Side-chain swaps in a minibinder against flagellar protein FlgN

The target is flagellar protein FlgN from a Bacillota bacterium.

Target sequence: MATAKLARLVDIYQQELDRFCRMRALAAEQAQCVAASNFTVLNRILERRQDLAEEIGGLSQQAQAVAQQLAADLGLPETNVSNLRQKLPEAAVAPLEQVLAQLGQVAEAIQEIDKESEAELRRAMQGLRGEMSNVQRGQTAMRAYKNAPQPNAARFLDEKK

Starting minibinder sequence: MSTLEELKEQLEEIKEKLRRISNYYGFEPDEYAEYLENIIDEMDEDNIDPEYAEIIRALFLLLRPQLELARQMSRIRRLRREEGE

Modelled complex:
Amino acid sequence: MATAKLARLVDIYQQELDRFCRMRALAAEQAQCVAASNFTVLNRILERRQDLAEEIGGLSQQAQAVAQQLAADLGLPETNVSNLRQKLPEAAVAPLEQVLAQLGQVAEAIQEIDKESEAELRRAMQGLRGEMSNVQRGQTAMRAYKNAPQPNAARFLDEKK
Amino acid sequence: MSTLEELKEQLEEIKEKLRRISNYYGFEPDEYAEYLENIIDEMDEDNIDPEYAEIIRALFLLLRPQLELARQMSRIRRLRREEGE
Repeated sequence: MATAKLARLVDIYQQELDRFCRMRALAAEQAQCVAASNFTVLNRILERRQDLAEEIGGLSQQAQAVAQQLAADLGLPETNVSNLRQKLPEAAVAPLEQVLAQLGQVAEAIQEIDKESEAELRRAMQGLRGEMSNVQRGQTAMRAYKNAPQPNAARFLDEKK
Repeated sequence: MSTLEELKEQLEEIKEKLRRISNYYGFEPDEYAEYLENIIDEMDEDNIDPEYAEIIRALFLLLRPQLELARQMSRIRRLRREEGE
């Protein structure tokens, strides 16, 4: 029955949401470890996040199977909020829409934390390289001074990565 | 064993895991692996700063969760997608 499959789908996404919320908490701890240069704890947090990612992957596969059955039952090409609203009352779809919105919000929050953690690690890496090469960079800039007006051939190669 | 050898081993483990993820989910993790591999290749085996090595290791370990999250966000966006009919 389509209503029962929709309820099961929402339940699976609620279980995903629980794991995403736990991952967000780990990402917040990760950010503290990056700021404190506590790499031993950071490594444990990242391994724990991988375990949660695997759980989410398993739940996602279960949800996909139920979603495919629901789409077939309703004669839809795929299950998404827009398609379900064509066949089901708004009240029946609202719980799905809400849990998907929450999943999106939590995932975006984690992504923002991860981007900041990566940026902080990159700044620390470049700071160490910068300190080692302060004298070298000054000398290299003078020695690498070319009279040839080369049109950035090396820069062109970098753009093709 | 040296710190550089440990980083190379960790890189190979991460590359293998990323390759399996790429094959299964159809995204391109190899660019990040190549970036980190090039950084390791530039390191001096005889003079590795321990903090620099730990930062590189952390970037390796952070790469996989970022790729998985991007895949999950794409999936969630598709499920929420408003269809233009």

All structures and binding changes here come from computer prediction, and none is measured.

Round 1 makes the swap L62K in the binder's third helix, where Leu62 rests against the target's Ser117 and Glu118. The swap is modeled, and it appears to impair binding. Lys62 forms a salt bridge with Glu118 and reaches the target's Leu46, but it leaves Ser117, and the binder's nearby Ala58 and Leu59 give up some packing. The salt bridge probably does not repay the cost of putting a charge where a hydrophobic side chain fits. Leu62 stays.

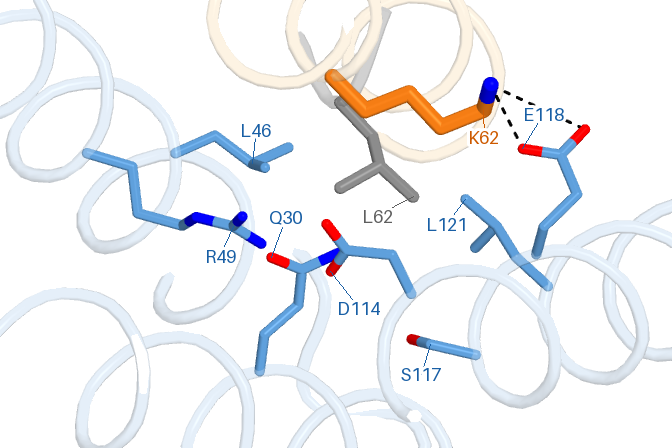
L62K, with the old side chain in gray, the new one in orange and target residues, including Leu46, Ser117 and Glu118, in blue. Dashes in these pictures mark polar contacts in a single prediction; the text counts only contacts that most of the models share.

Round 2 tries P65I. Pro65, also in the third helix, only grazes the target's Leu46 and Arg49. The predicted result is an improvement. Ile65 packs against both of those residues and the target's Gln50. A larger hydrophobic side chain likely fills space that proline leaves open, and replacing a mid-helix proline also restores a backbone NH that may steady the helix. P65I enters the working design.

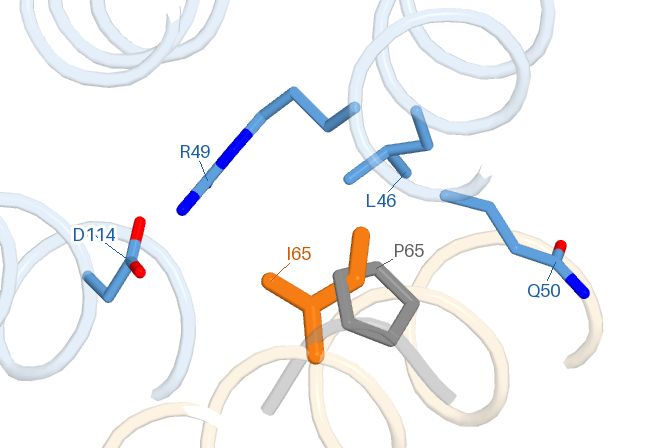
P65I beside the target's Leu46, Arg49, Gln50 and Asp114.

Round 3 is I55V. The binder's Ile55 sits in a hydrophobic patch formed by the target's Phe39, Ala124, Met125 and Leu128. The variant is predicted to bind about as tightly as the working design. Val55 loses Ala124 but holds the rest, so a slightly smaller branched side chain seems to cover the patch adequately. Ile55 is kept.

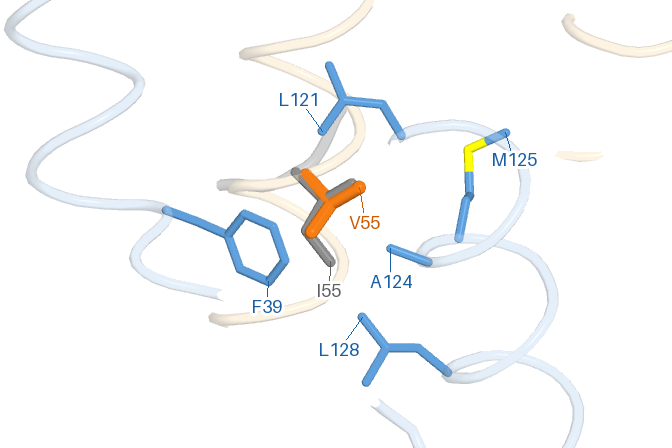
I55V among the target's Phe39, Leu121, Ala124, Met125 and Leu128.

Round 4 tests L61W, at a third-helix position where leucine leans on the target's Leu46. Set against the working design, the variant is indistinguishable in computed binding. Trp61 keeps Leu46 and adds the target's Gln50, while small contacts from the binder's Glu54 and Ile55 drop away. The site apparently has room for a large ring without rewarding it, and Leu61 remains.

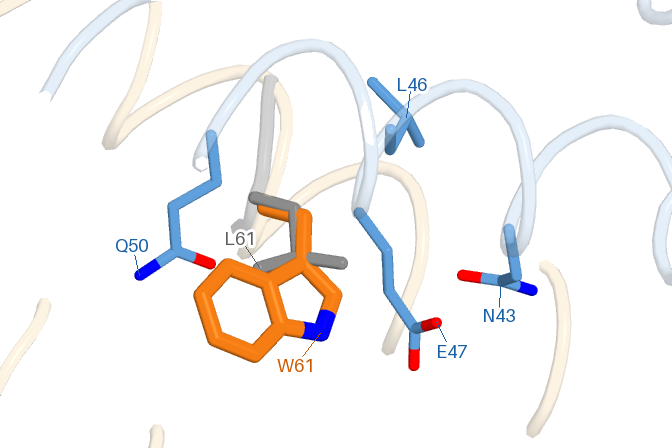
L61W near the target's Asn43, Leu46, Glu47 and Gln50.

Round 5 turns to N47G. Asn47 lies in the loop ahead of the binder's third helix and has no lasting contact with the target. Once the swap is introduced, the predicted interaction weakens. Gly47 makes no lasting contact either, but the binder's Ile55, Leu59 and Leu63 each lose some packing. The effect is presumably indirect, with glycine perhaps loosening the loop that positions the helix. The working design keeps Asn47.

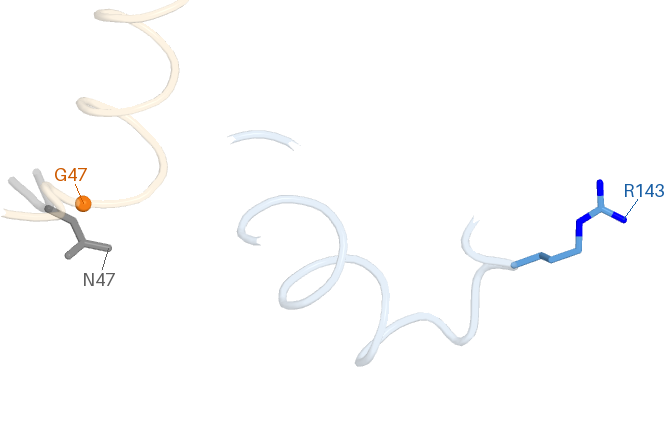
N47G, shown with the target's Arg143.

Round 6 is A58S. The binder's Ala58 packs against the target's Leu42 and has a backbone hydrogen bond with the target's Asn43. In the model, this swap appears to leave binding unaffected. Ser58 retains Leu42 and also hydrogen-bonds to Asn43. Serine is nearly as small as alanine, and its hydroxyl finds a partner, which may be why the exchange comes out even. It is not carried forward.

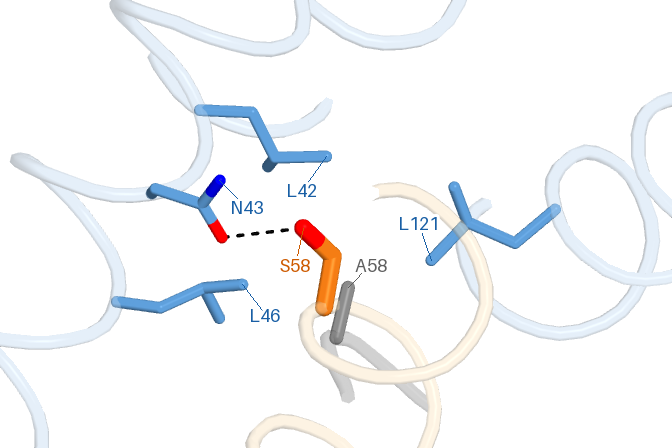
A58S beside the target's Leu42, Asn43, Leu46 and Leu121.

Round 7 makes R78Q near the end of the binder's third helix, where Arg78 just brushes the target's Asn80. The prediction amounts to a neutral change. Gln78 brushes Asn80 in the same way, and contacts elsewhere are both gained and lost. The positive charge seems to contribute little at this edge of the interface. Arg78 stays.

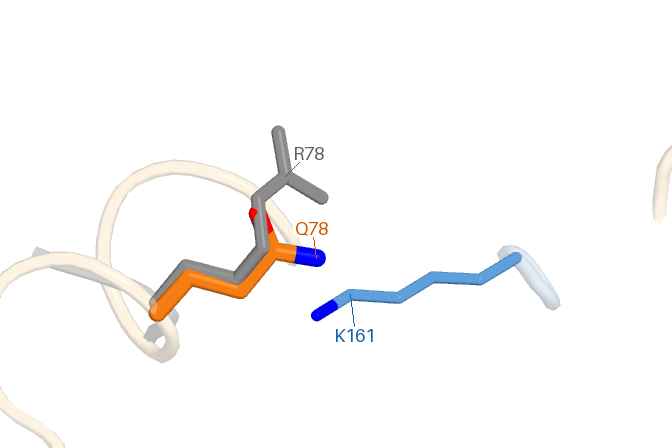
R78Q, shown with the target's Lys161.

Round 8 tries Y24F. Tyr24 belongs to a binder loop and has no persistent contact with the target. The variant is predicted to bind more tightly than the working design. Phe24 makes only glancing contact with the target's Glu118, and the binder's Leu63 loses its packing on that residue, so the contacts do not explain the gain. Possibly the ring settles more easily without its hydroxyl. The working design now carries P65I+Y24F.

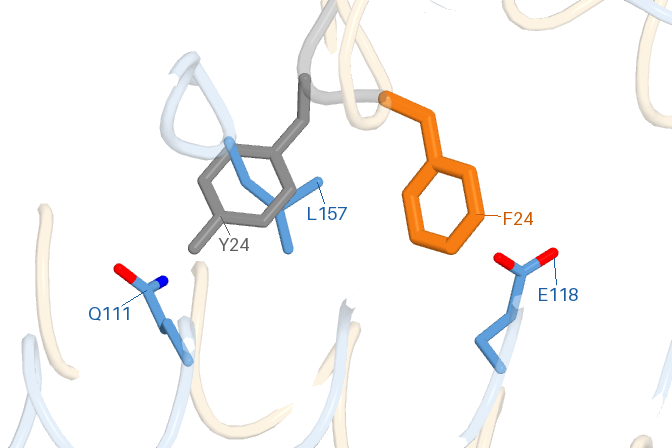
Y24F with the target's Gln111, Glu118 and Leu157.

Round 9 tests R75K. Arg75, in the binder's third helix, forms a salt bridge with the target's Glu16 and both packs against and hydrogen-bonds to the target's Ser60. Compared with the working design, the variant shows essentially the same predicted binding. Lys75 keeps the hydrogen bond but not the salt bridge, and a binder loop picks up contacts with the target's C-terminal tail. Either the salt bridge matters little or those contacts offset its loss. Arg75 is retained.

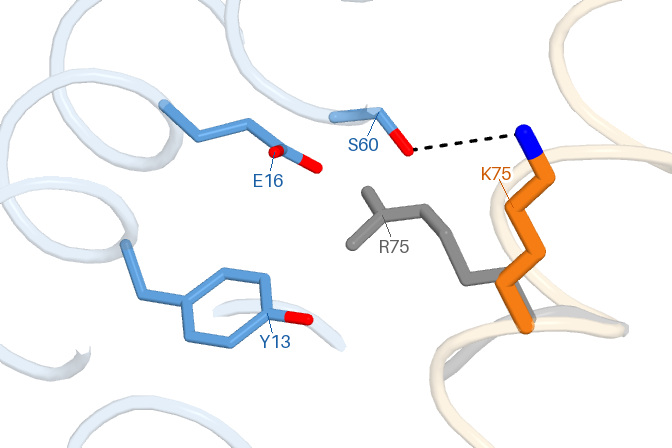
R75K beside the target's Tyr13, Glu16 and Ser60.

Round 10 is L61K, again replacing the binder leucine that leans on the target's Leu46. With the swap in place, the modeled interaction holds at about the same strength. Lys61 lays its chain along the target's Leu46 and Gln50, hydrogen-bonds to Asn43 and forms a salt bridge with Glu47. Since leucine, tryptophan and lysine fare alike, this is probably a partly exposed position where covering Leu46 is enough. Leu61 stays.

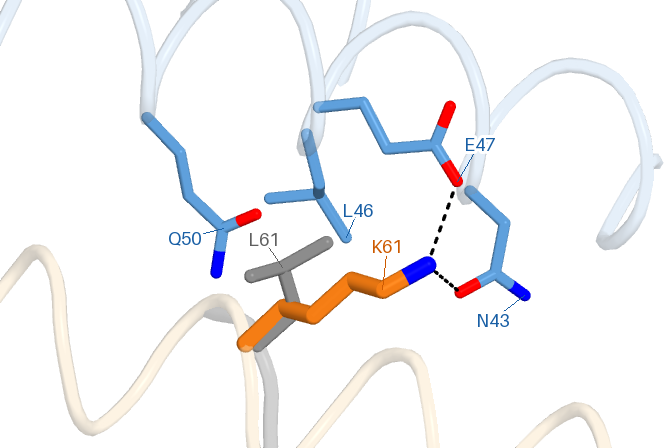
L61K near the target's Asn43, Leu46, Glu47 and Gln50.

Round 11 makes I56V, at a third-helix isoleucine that packs against the target's Met125. The swap is modeled and appears to make no real difference to binding. Val56 still reaches Met125, although Tyr32 and Tyr35 in the binder's second helix lose some of their target contacts. Preserving the hydrophobic contact at this position seems sufficient. The working design keeps Ile56.

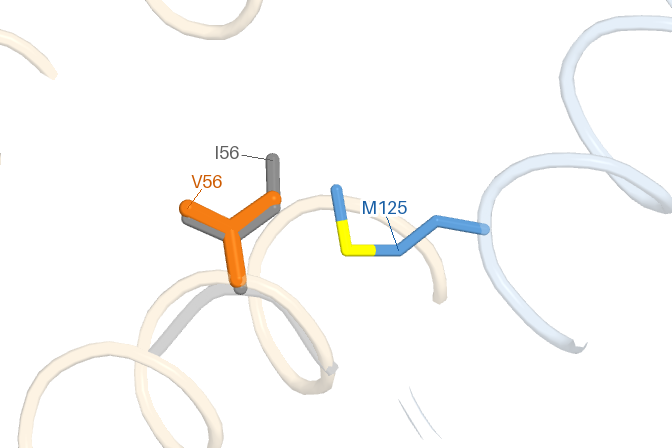
I56V against the target's Met125.

Round 12 tries R78H, returning to the binder arginine that lightly touches the target's Asn80. In summary, the computed change is neutral. His78 packs against and hydrogen-bonds to the target's Glu78. With arginine, glutamine and histidine all comparable, this peripheral site seems to have little influence, even when it gains a hydrogen bond. The swap is set aside.

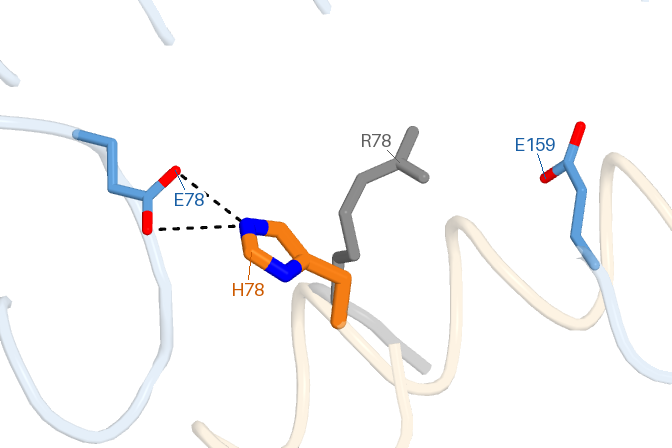
R78H with the target's Glu78 and Glu159.

Round 13 is I21D. The binder's Ile21 sits in a loop and holds no consistent contact with the target. The variant is predicted to bind less tightly than the working design. Asp21 finds no consistent partner either, while the binder's Glu54, Leu59 and Gln66 lose contacts along the main interface. The cause is unclear, but the new negative charge may be repelled by Asp158 and Glu159 in the target's tail, or may disturb the binder's own packing. Ile21 remains.

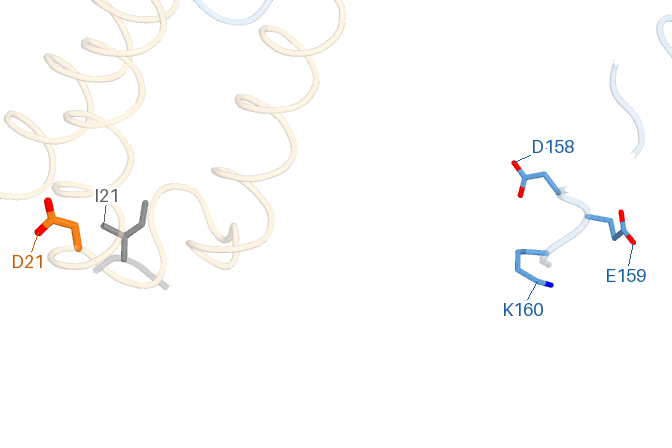
I21D near the target's Asp158, Glu159 and Lys160.

Round 14 tests E68Q. Glu68, in the binder's third helix, makes faint contact with the target's Ala53. Set against the working design, the variant's predicted binding is inferior. Gln68 packs more fully on Ala53, but the binder's Gln66 loses its hydrogen bond to the backbone of the target's Asp114. These small shifts hardly account for the result. The negative charge may help through longer-range attraction or by stabilizing the binder's helix. Glu68 is kept.

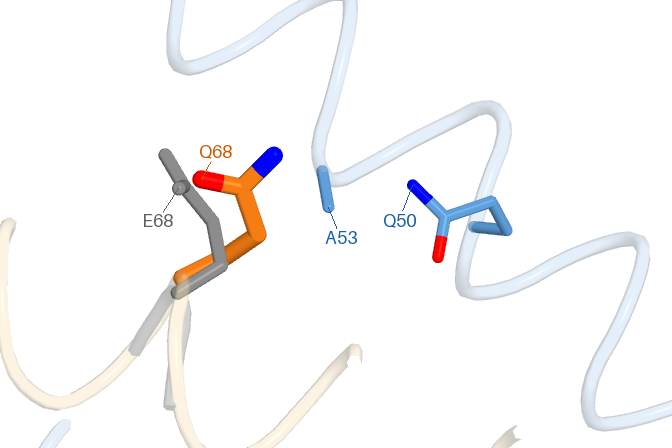
E68Q beside the target's Gln50 and Ala53.

Round 15 makes F24W, replacing the binder loop phenylalanine that skims the target's Glu118. Once tryptophan is introduced, the predicted interaction is about as strong as before. Trp24 has no regular contact with the target, and the binder's Tyr32, Tyr35 and Leu59 shed some contacts. Touching Glu118 thus looks unnecessary here. Phenylalanine and tryptophan both lack tyrosine's hydroxyl, which fits the earlier guess without proving it. Phe24 stays.

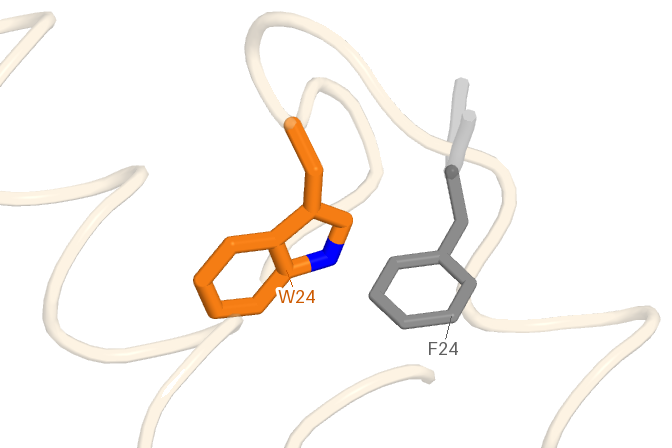
F24W, with the old binder overlaid on the new pose and no target residue near enough to draw.

Round 16 tries F27I. Phe27, in the same binder loop, lies just within reach of the target's Arg122. As modeled, the swap appears to leave binding essentially unchanged. Ile27 does not stay in contact with the target, and the binder's Tyr32 also slips off Arg122. Neither contact seems to carry much weight, and Phe27 is retained.

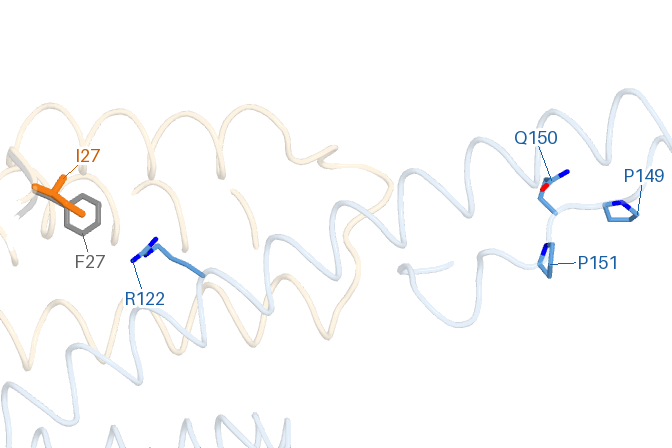
F27I with the target's Arg122, Pro149, Gln150 and Pro151.

The best design overall is Y24F+P65I. It is predicted to bind far better than the starting design, and its modeled interface is a confident one.

Final minibinder sequence: MSTLEELKEQLEEIKEKLRRISNFYGFEPDEYAEYLENIIDEMDEDNIDPEYAEIIRALFLLLRIQLELARQMSRIRRLRREEGE

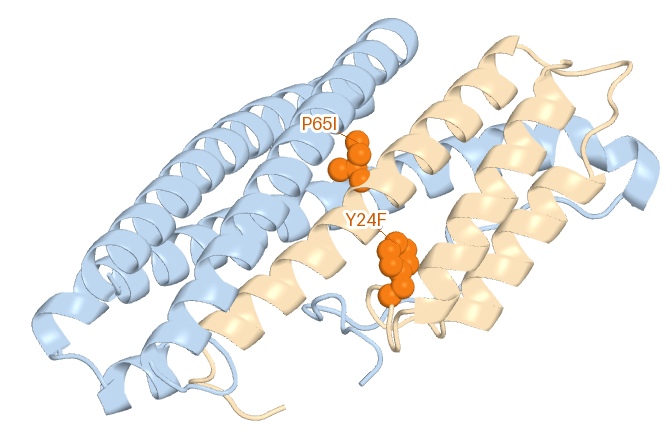
The whole final complex, with the target in pale blue, the binder in pale orange and the side chains changed from the start as orange spheres.

For this target, the predictions favor a long helix with a largely hydrophobic face. At one end, the binder's Tyr52, Ile55, Ile56 and Leu59 gather around the target's Met125 and extend to Phe39, Leu121 and Leu128, with valine tolerated at 55 or 56. In the middle, Leu62 and Ile65 cover the target's Leu46, and isoleucine in place of proline at 65 is the gain with the clearest structural explanation. Farther along, the binder's Leu69, Met73, Ile76 and Leu79 pack on target residues including Phe20, Ile110, Ala107, Leu103 and Leu100. Salt bridges from the binder's Glu42 to the target's Arg129 and Arg137 flank this face. Of these positions, only 55, 56, 62 and 65 are tested by swaps.

Elsewhere on the binder, the predictions accept alanine or serine at 58, arginine or lysine at 75, and varied side chains at 61 and 78, where extra polar contacts bring no gain. They favor phenylalanine over tyrosine at 24, with tryptophan comparable to phenylalanine. They disfavor lysine at 62 despite its salt bridge, glutamine in place of Glu68, glycine at 47 and aspartate at 21. The results at 21, 24 and 47 suggest that loop residues can shift predicted binding while scarcely touching the target.